Designing a minibinder for a DUF4332 domain-containing protein

A protein surface that mixes positive, negative and nonpolar side chains poses a problem of placement: a partner must cover the nonpolar atoms without stranding a charge away from water or an opposite charge. Our target, a DUF4332 domain-containing protein from Actinomycetes, presents such a surface, formed mostly by helices. All structures and effects on binding described here are a model's predictions, plausible but unmeasured.

Target sequence: MSNVDAAVSRSCEMAHVENDLARIKGIGPKHAEVLKSIGVDSVKELRHRNAEKLKEMIETRHGKVIGLSVAECEDWISQAKALDS

Starting binder: PSEIVRMLVPKVMRIIERRGGPSEREIYYIVRREVREELRRRGLGDDEELFYEILDDVYLEIIKILRERS

The two are predicted to dock like this:
Amino acid sequence: MSNVDAAVSRSCEMAHVENDLARIKGIGPKHAEVLKSIGVDSVKELRHRNAEKLKEMIETRHGKVIGLSVAECEDWISQAKALDS
Amino acid sequence: PSEIVRMLVPKVMRIIERRGGPSEREIYYIVRREVREELRRRGLGDDEELFYEILDDVYLEIIKILRERS
Repeated sequence: MSNVDAAVSRSCEMAHVENDLARIKGIGPKHAEVLKSIGVDSVKELRHRNAEKLKEMIETRHGKVIGLSVAECEDWISQAKALDS
Repeated sequence: PSEIVRMLVPKVMRIIERRGGPSEREIYYIVRREVREELRRRGLGDDEELFYEILDDVYLEIIKILRERS
């Protein structure tokens, strides 16, 4: 058992834990950071939110975010519900 | 529900002011705690849909107030 194998295995495990929102198509690293800043740090949290309010919370805290729309938020929430259903 | 929001917003604002500038995440968790506790006091603690509705409404009002004052 080599140190390289252990490091690769550990990195894979951490990537899965740290990338929960990455399971949502359209959520990139910047979107994930923004969502976490308003308390949405997992698919489980995301699926409970309202698209219009989610967009407004983000824009109130961070201003206009490129690519952010109610339709995009609705798509994210629909994906979250499908993943955890 | 809107009466719960109207009651909680000033209560949460007082808590935030006492803490002296909590982070965005800390503000969210303060709101989450206060909404959860208030619904439990009213016998509504098992209604998760209501919880998230009130949580979003209170949090949105709080961040609007903070944005306007900053």

The 70-residue binder lays its second and third helices against the target's Ile38 and Met57, which are flanked by basic Arg49, Lys53 and Arg61 and acidic Glu45 and Glu56. Each mutant is compared with the parent sequence, meaning the best design so far. Substitutions are always in the binder.

Mutant 1. Arg67Leu replaces a third-helix arginine that lies against target Thr60 and hydrogen-bonds to its backbone. With Arg67Leu in place, predicted binding is weaker than for the parent sequence, and arginine stays. Leucine touches target Thr60 and Arg61 but cannot form the hydrogen bond, while binder Tyr28 loses its packing on target Ile38 and Gly39. Either loss could account for the decline.

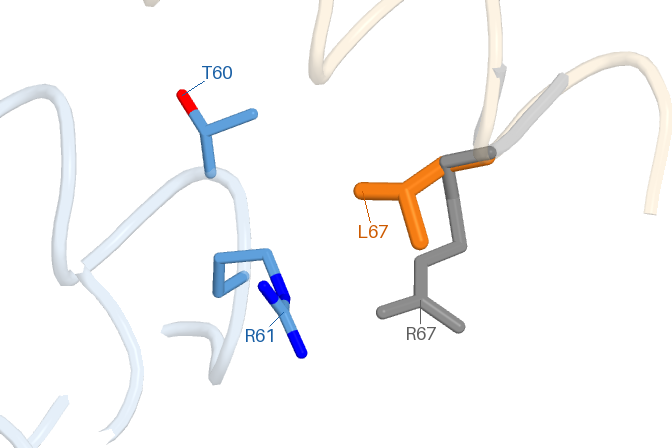
Arg67Leu beside target Thr60 and Arg61, with the old binder laid onto the new pose, the old side chain gray, the new one orange and target residues blue. In every panel, a dashed line is a polar contact in that particular model; only those that persist from model to model count as bonds in the text.

Mutant 2. Asp56Met alters a third-helix residue that forms a salt bridge with target Arg49 and rests on Met57. Our calculations indicate that the substitution strongly disfavors complex formation, and it is dropped. The model cannot place this mutant reliably. Methionine might seem a fitting neighbor for Met57, but it probably leaves Arg49 without a needed partner.

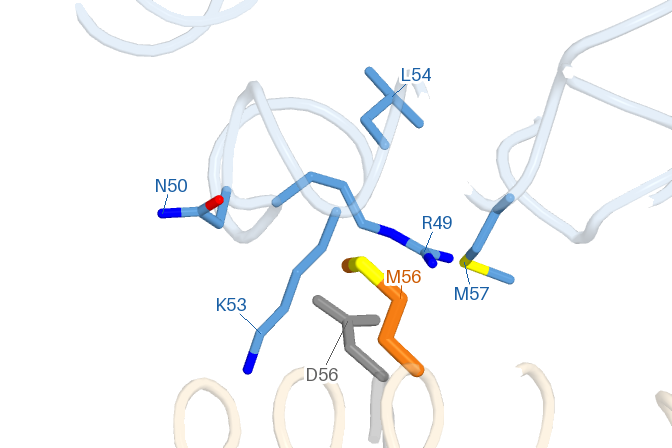
Asp56Met with target Arg49, Lys53 and Met57.

Mutant 3. Leu60Phe enlarges the side chain one turn farther along, which sits against target Glu56 and Met57. The change seems to hurt predicted binding badly, so leucine remains. No dependable arrangement of the complex emerges. Both residues are hydrophobic, which suggests that shape matters here: a broad, rigid ring may not fit where leucine does.

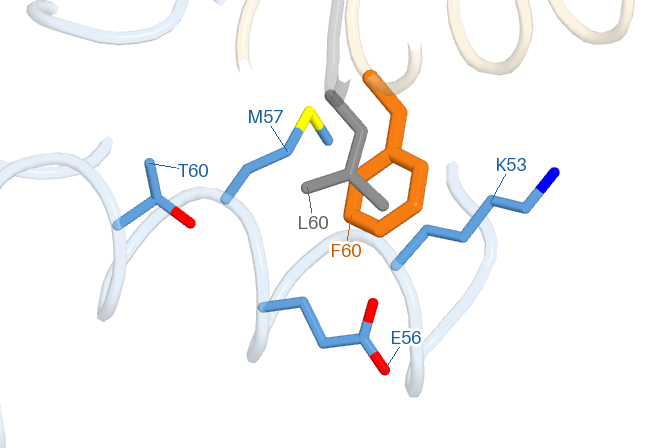
Leu60Phe with target Lys53, Glu56, Met57 and Thr60.

Mutant 4. Tyr59Arg exchanges a third-helix ring, lying across target Ile38 and Met57, for a long cation. If the binder takes on Tyr59Arg, its engagement with the target will likely be preserved; without a gain, tyrosine is kept. Arginine still touches Met57, perhaps through its hydrocarbon stem, but not Ile38. Binder Glu24, Tyr28 and Tyr52 also give up some packing, at little apparent cost.

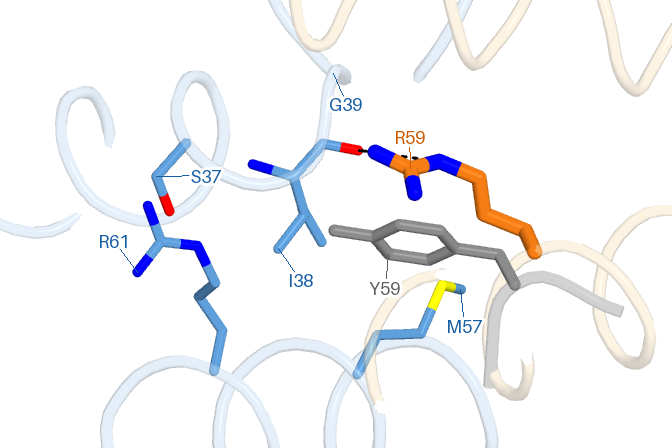
Tyr59Arg with target Ile38, Met57 and Arg61.

Mutant 5. Leu55Phe affects a third-helix residue that only grazes target Arg49. With Leu55Phe in place, modelled binding is weaker than for the parent sequence, and the mutant is set aside. The ring makes no closer contact with Arg49, and binder Ile63 loses touch with target Arg61. The added bulk may shift the helix slightly.

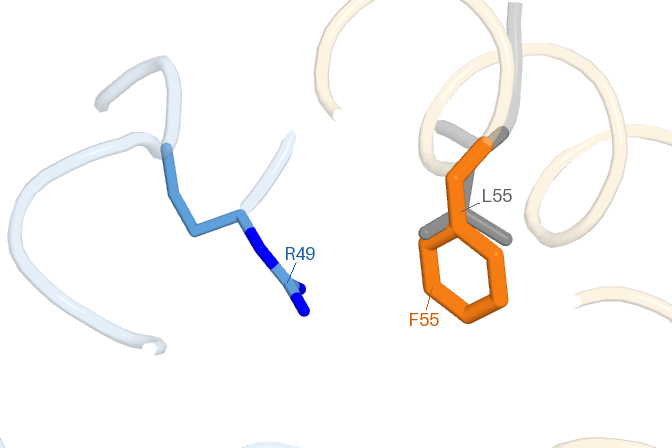
Leu55Phe near target Arg49.

Mutant 6. Glu24Asp shortens a second-helix acid that both lies against target Arg61 and forms a salt bridge with it. Our calculations indicate that the substitution favors complex formation, and this mutant becomes the parent sequence. Aspartate retains the salt bridge without the packing. Having fewer rotatable bonds, it may give up less freedom in making the same ion pair.

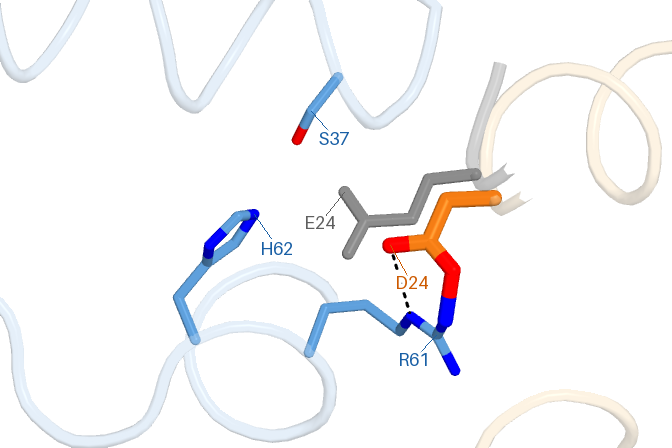
Glu24Asp with target Ser37, Arg61 and His62.

Mutant 7. Leu66Pro puts proline late in the third helix, where leucine just brushes target Arg61. The change seems to do little to predicted binding and is not adopted. Proline has no lasting target contact. Elsewhere, binder Asp24 gains packing on target Arg61, Arg25 gains a backbone hydrogen bond to target Ser37, and Asp56 loses packing on target Lys53. Proline disrupts helices, but so near the chain's end it may disturb little.

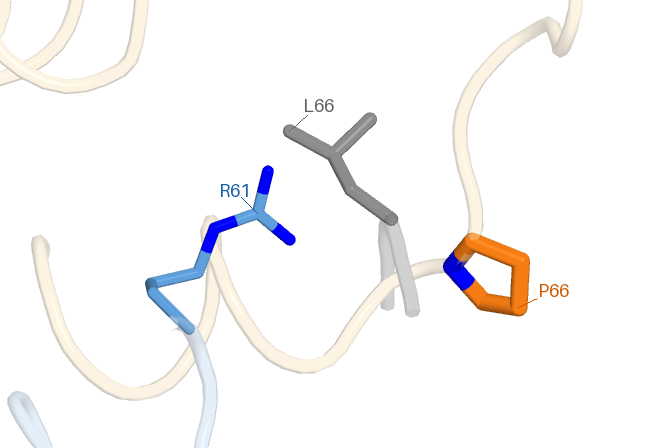
Leu66Pro near target Arg61.

Mutant 8. Arg25Lys changes a second-helix arginine that hydrogen-bonds to the backbone of target Lys36 and pairs with Asp41. If the binder takes on lysine, its engagement will likely be about the same, so the parent sequence stands. Lysine holds no persistent target contact; binder Asp24 gains packing on target Arg61, and Leu60 loses it on target Lys53. Arginine's bonds apparently add little, perhaps because water competes for them.

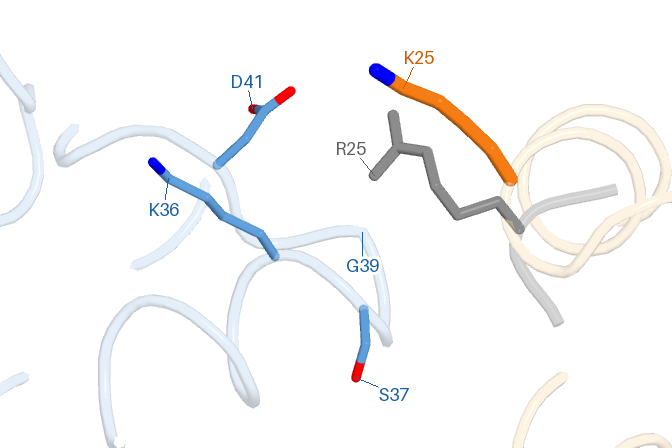
Arg25Lys with target Lys36, Ser37, Gly39 and Asp41.

Mutant 9. Tyr52Met removes a third-helix tyrosine that hydrogen-bonds to target Glu45 and nestles against Glu45, His48 and Arg49. With Tyr52Met in place, predicted binding is far weaker than for the parent sequence, and tyrosine is retained. The binder's position becomes uncertain. Methionine offers neither a flat ring nor a hydroxyl, and this mutant cannot tell us which is missed more.

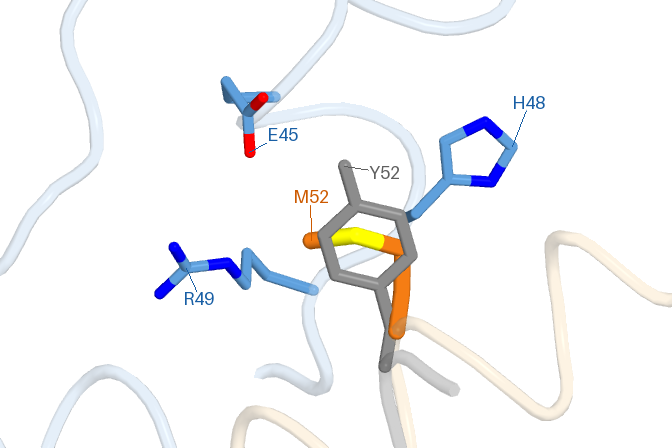
Tyr52Met with target Glu45, His48 and Arg49.

Mutant 10. Leu60Lys and Arg67His are made together. In the current parent sequence, Leu60 contacts target Lys53, Glu56 and Met57, and Arg67 rests on target Thr60. Our calculations indicate that the pair strongly disfavors complex formation, and neither is kept. The model finds no trustworthy complex. Lysine would bring a charge beside Met57 and Lys53, and position 60 has already proved sensitive, but histidine may share the blame.

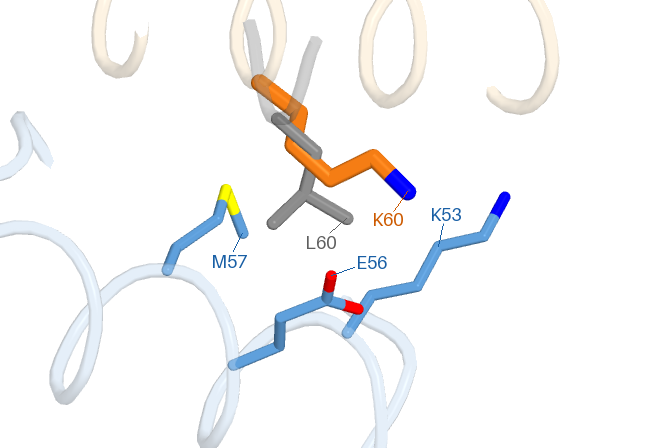
Leu60Lys with target Lys53, Glu56 and Met57.

Mutant 11. Ile63Ala trims a third-helix side chain that packs against target Met57, Thr60 and Arg61. The change seems to help predicted binding greatly and is carried forward. Alanine still touches Thr60 and Arg61, though not Met57. Binder Tyr59 now reaches target Arg61, and Arg25 makes a backbone hydrogen bond to target Ser37, although Arg32 comes near the like charge of target Arg49. The small methyl group may let the proteins settle closer together; alanine also favors a helix more than isoleucine does.

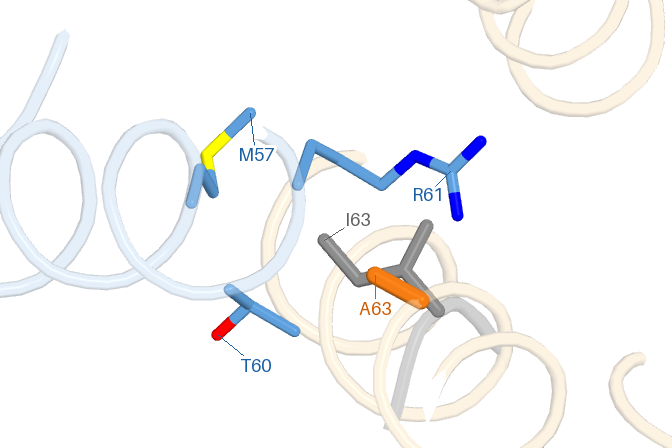
Ile63Ala with target Met57, Thr60 and Arg61.

Mutant 12. Tyr28Asn replaces a second-helix ring that covers target Ile38 and Gly39 and hydrogen-bonds to Arg49. If the binder takes on asparagine, its engagement will likely be enhanced, and this mutant is the new parent sequence. Asn28 keeps the packing and trades the bond to Arg49 for one to the backbone of target Ser37. A short amide appears well suited to this stretch of main chain. Binder Arg25 loses its bonds to target Lys36, Ser37 and Asp41, again suggesting that they are dispensable.

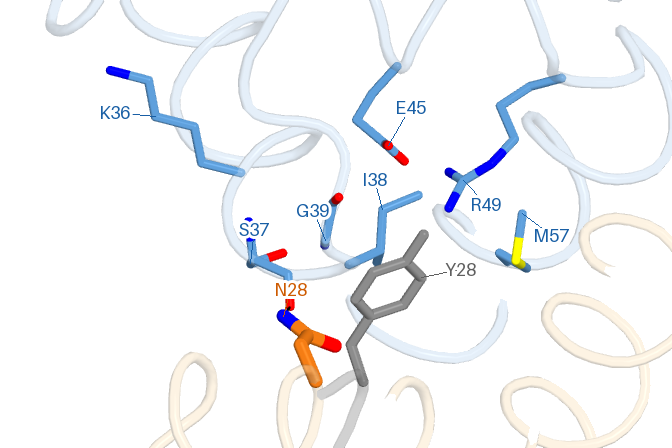
Tyr28Asn with target Ser37, Ile38, Gly39 and Arg49.

Mutant 13. Ser70Gln lengthens the binder's last residue, which has no regular contact with the target. With Ser70Gln in place, computed binding is about the same as for the parent sequence, and serine stays. Glutamine also remains clear of the target, so one polar residue probably just replaces another in solvent.

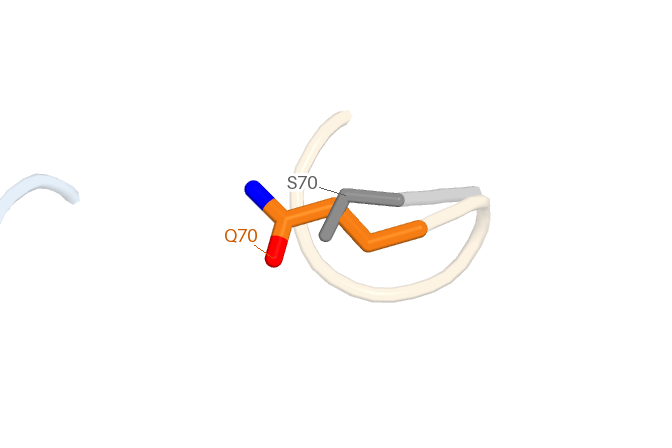
Ser70Gln, with no target residue near enough to draw.

Mutant 14. Asp24Tyr revisits the acid that pairs with target Arg61 and now also touches Ser37. Our calculations indicate that tyrosine strongly disfavors complex formation, so aspartate remains. The ring lies on target Lys36 and Ser37, and the salt bridge is gone. Binder Asn28 loses its hold on target Ser37 and Ile38, as does Ala63 on target Thr60. Lost charge and added bulk probably both contribute.

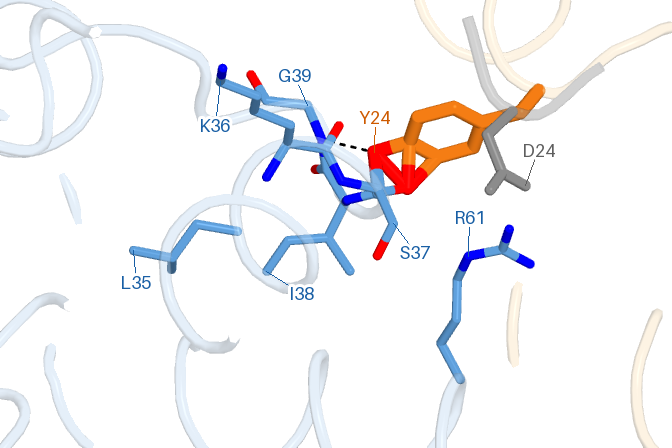
Asp24Tyr with target Lys36, Ser37 and Arg61.

Mutant 15. Asp56Asn converts the carboxylate that pairs with target Arg49 and rests on Met57 into an amide of similar size. The change seems to hurt predicted binding severely and is discarded. Asparagine still touches Met57 and hydrogen-bonds to Arg49, but cannot form a salt bridge. Taken with Asp56Met, this points to the negative charge itself as the important feature.

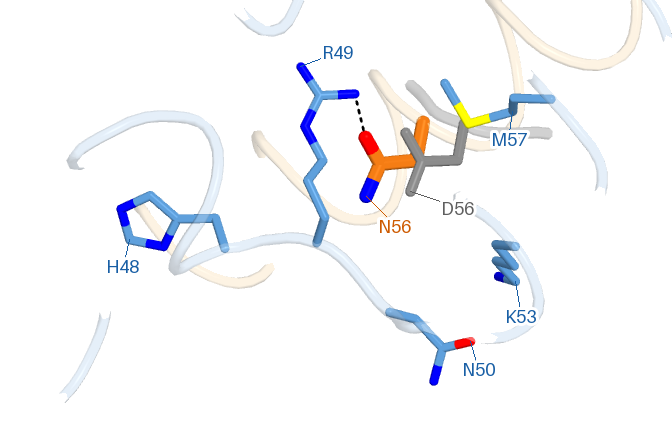
Asp56Asn with target Arg49, Lys53 and Met57.

Mutant 16. Glu37Arg reverses the charge of a second-helix residue with no sustained target contact. If the binder takes on Glu37Arg, its engagement will likely be preserved, and the parent sequence is left as it is. Arginine makes no such contact either, and is presumably too distant for its charge to matter.

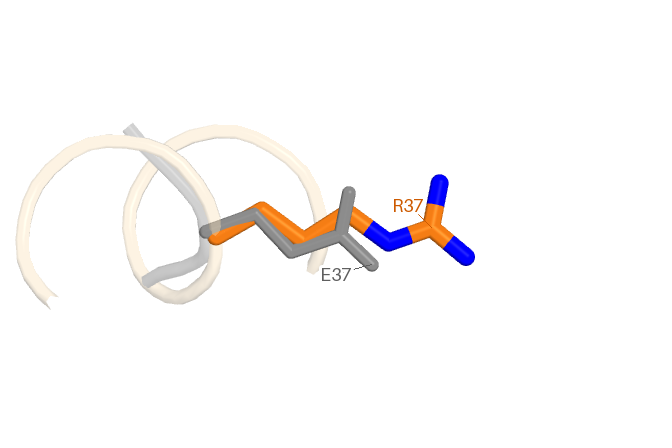
Glu37Arg, with no target residue within drawing range.

Mutant 17. Ile4Met, in the first helix, is combined with Val31Ile, in the second; neither original residue steadily touches the target. With both in place, predicted binding is stronger than for the parent sequence, and both are kept. The new residues also stay off the target, but binder Asp56 gains packing on target Arg49 and Lys53, and Leu60 on Lys53. Repacking within the binder may adjust its helices, though the effect cannot be assigned to either substitution alone.

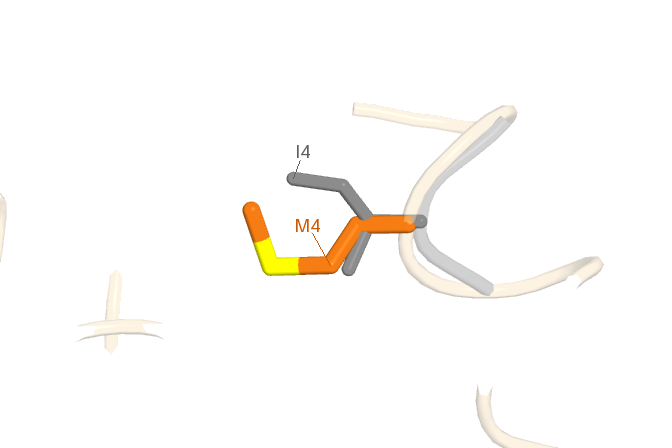
Ile4Met, with no target residue close enough to show.

Mutant 17 is the best design overall. It carries Ile4Met, Glu24Asp, Tyr28Asn, Val31Ile and Ile63Ala, its interface is modelled with confidence, and its predicted binding is far better than that of the starting binder.

Final binder: PSEMVRMLVPKVMRIIERRGGPSDREINYIIRREVREELRRRGLGDDEELFYEILDDVYLEIAKILRERS

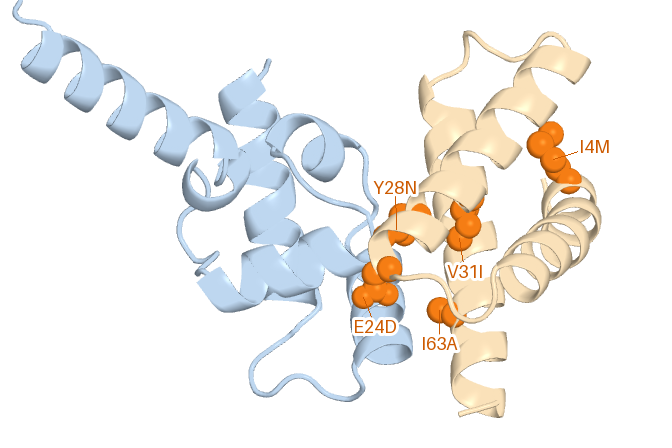
The final complex, with the target pale blue, the binder pale orange and side chains that differ from the start shown as orange spheres.

For this target, the predictions favor a binder that answers its arginines with short acids: Asp56 for target Arg49 and Asp24 for target Arg61. They favor tyrosine at binder position 52, against target Glu45, His48 and Arg49, and leucine at 60, against target Lys53, Glu56 and Met57. Small side chains do better at two positions, with alanine at 63 facing target Thr60 and asparagine at 28 reaching the backbone of target Ser37. Arginine is preferred to leucine at 67, where it can bond to the target backbone. Binder Arg32, Asp57 and Lys64 pair with target Glu45, Lys53 and Glu56, respectively, but their worth is untested, while positions 25, 37, 59, 66 and 70 tolerate the substitutions tried. The predictions argue against neutralizing Asp56, replacing Tyr52 with a flexible nonpolar chain, or forcing an aromatic ring into position 24, 55 or 60.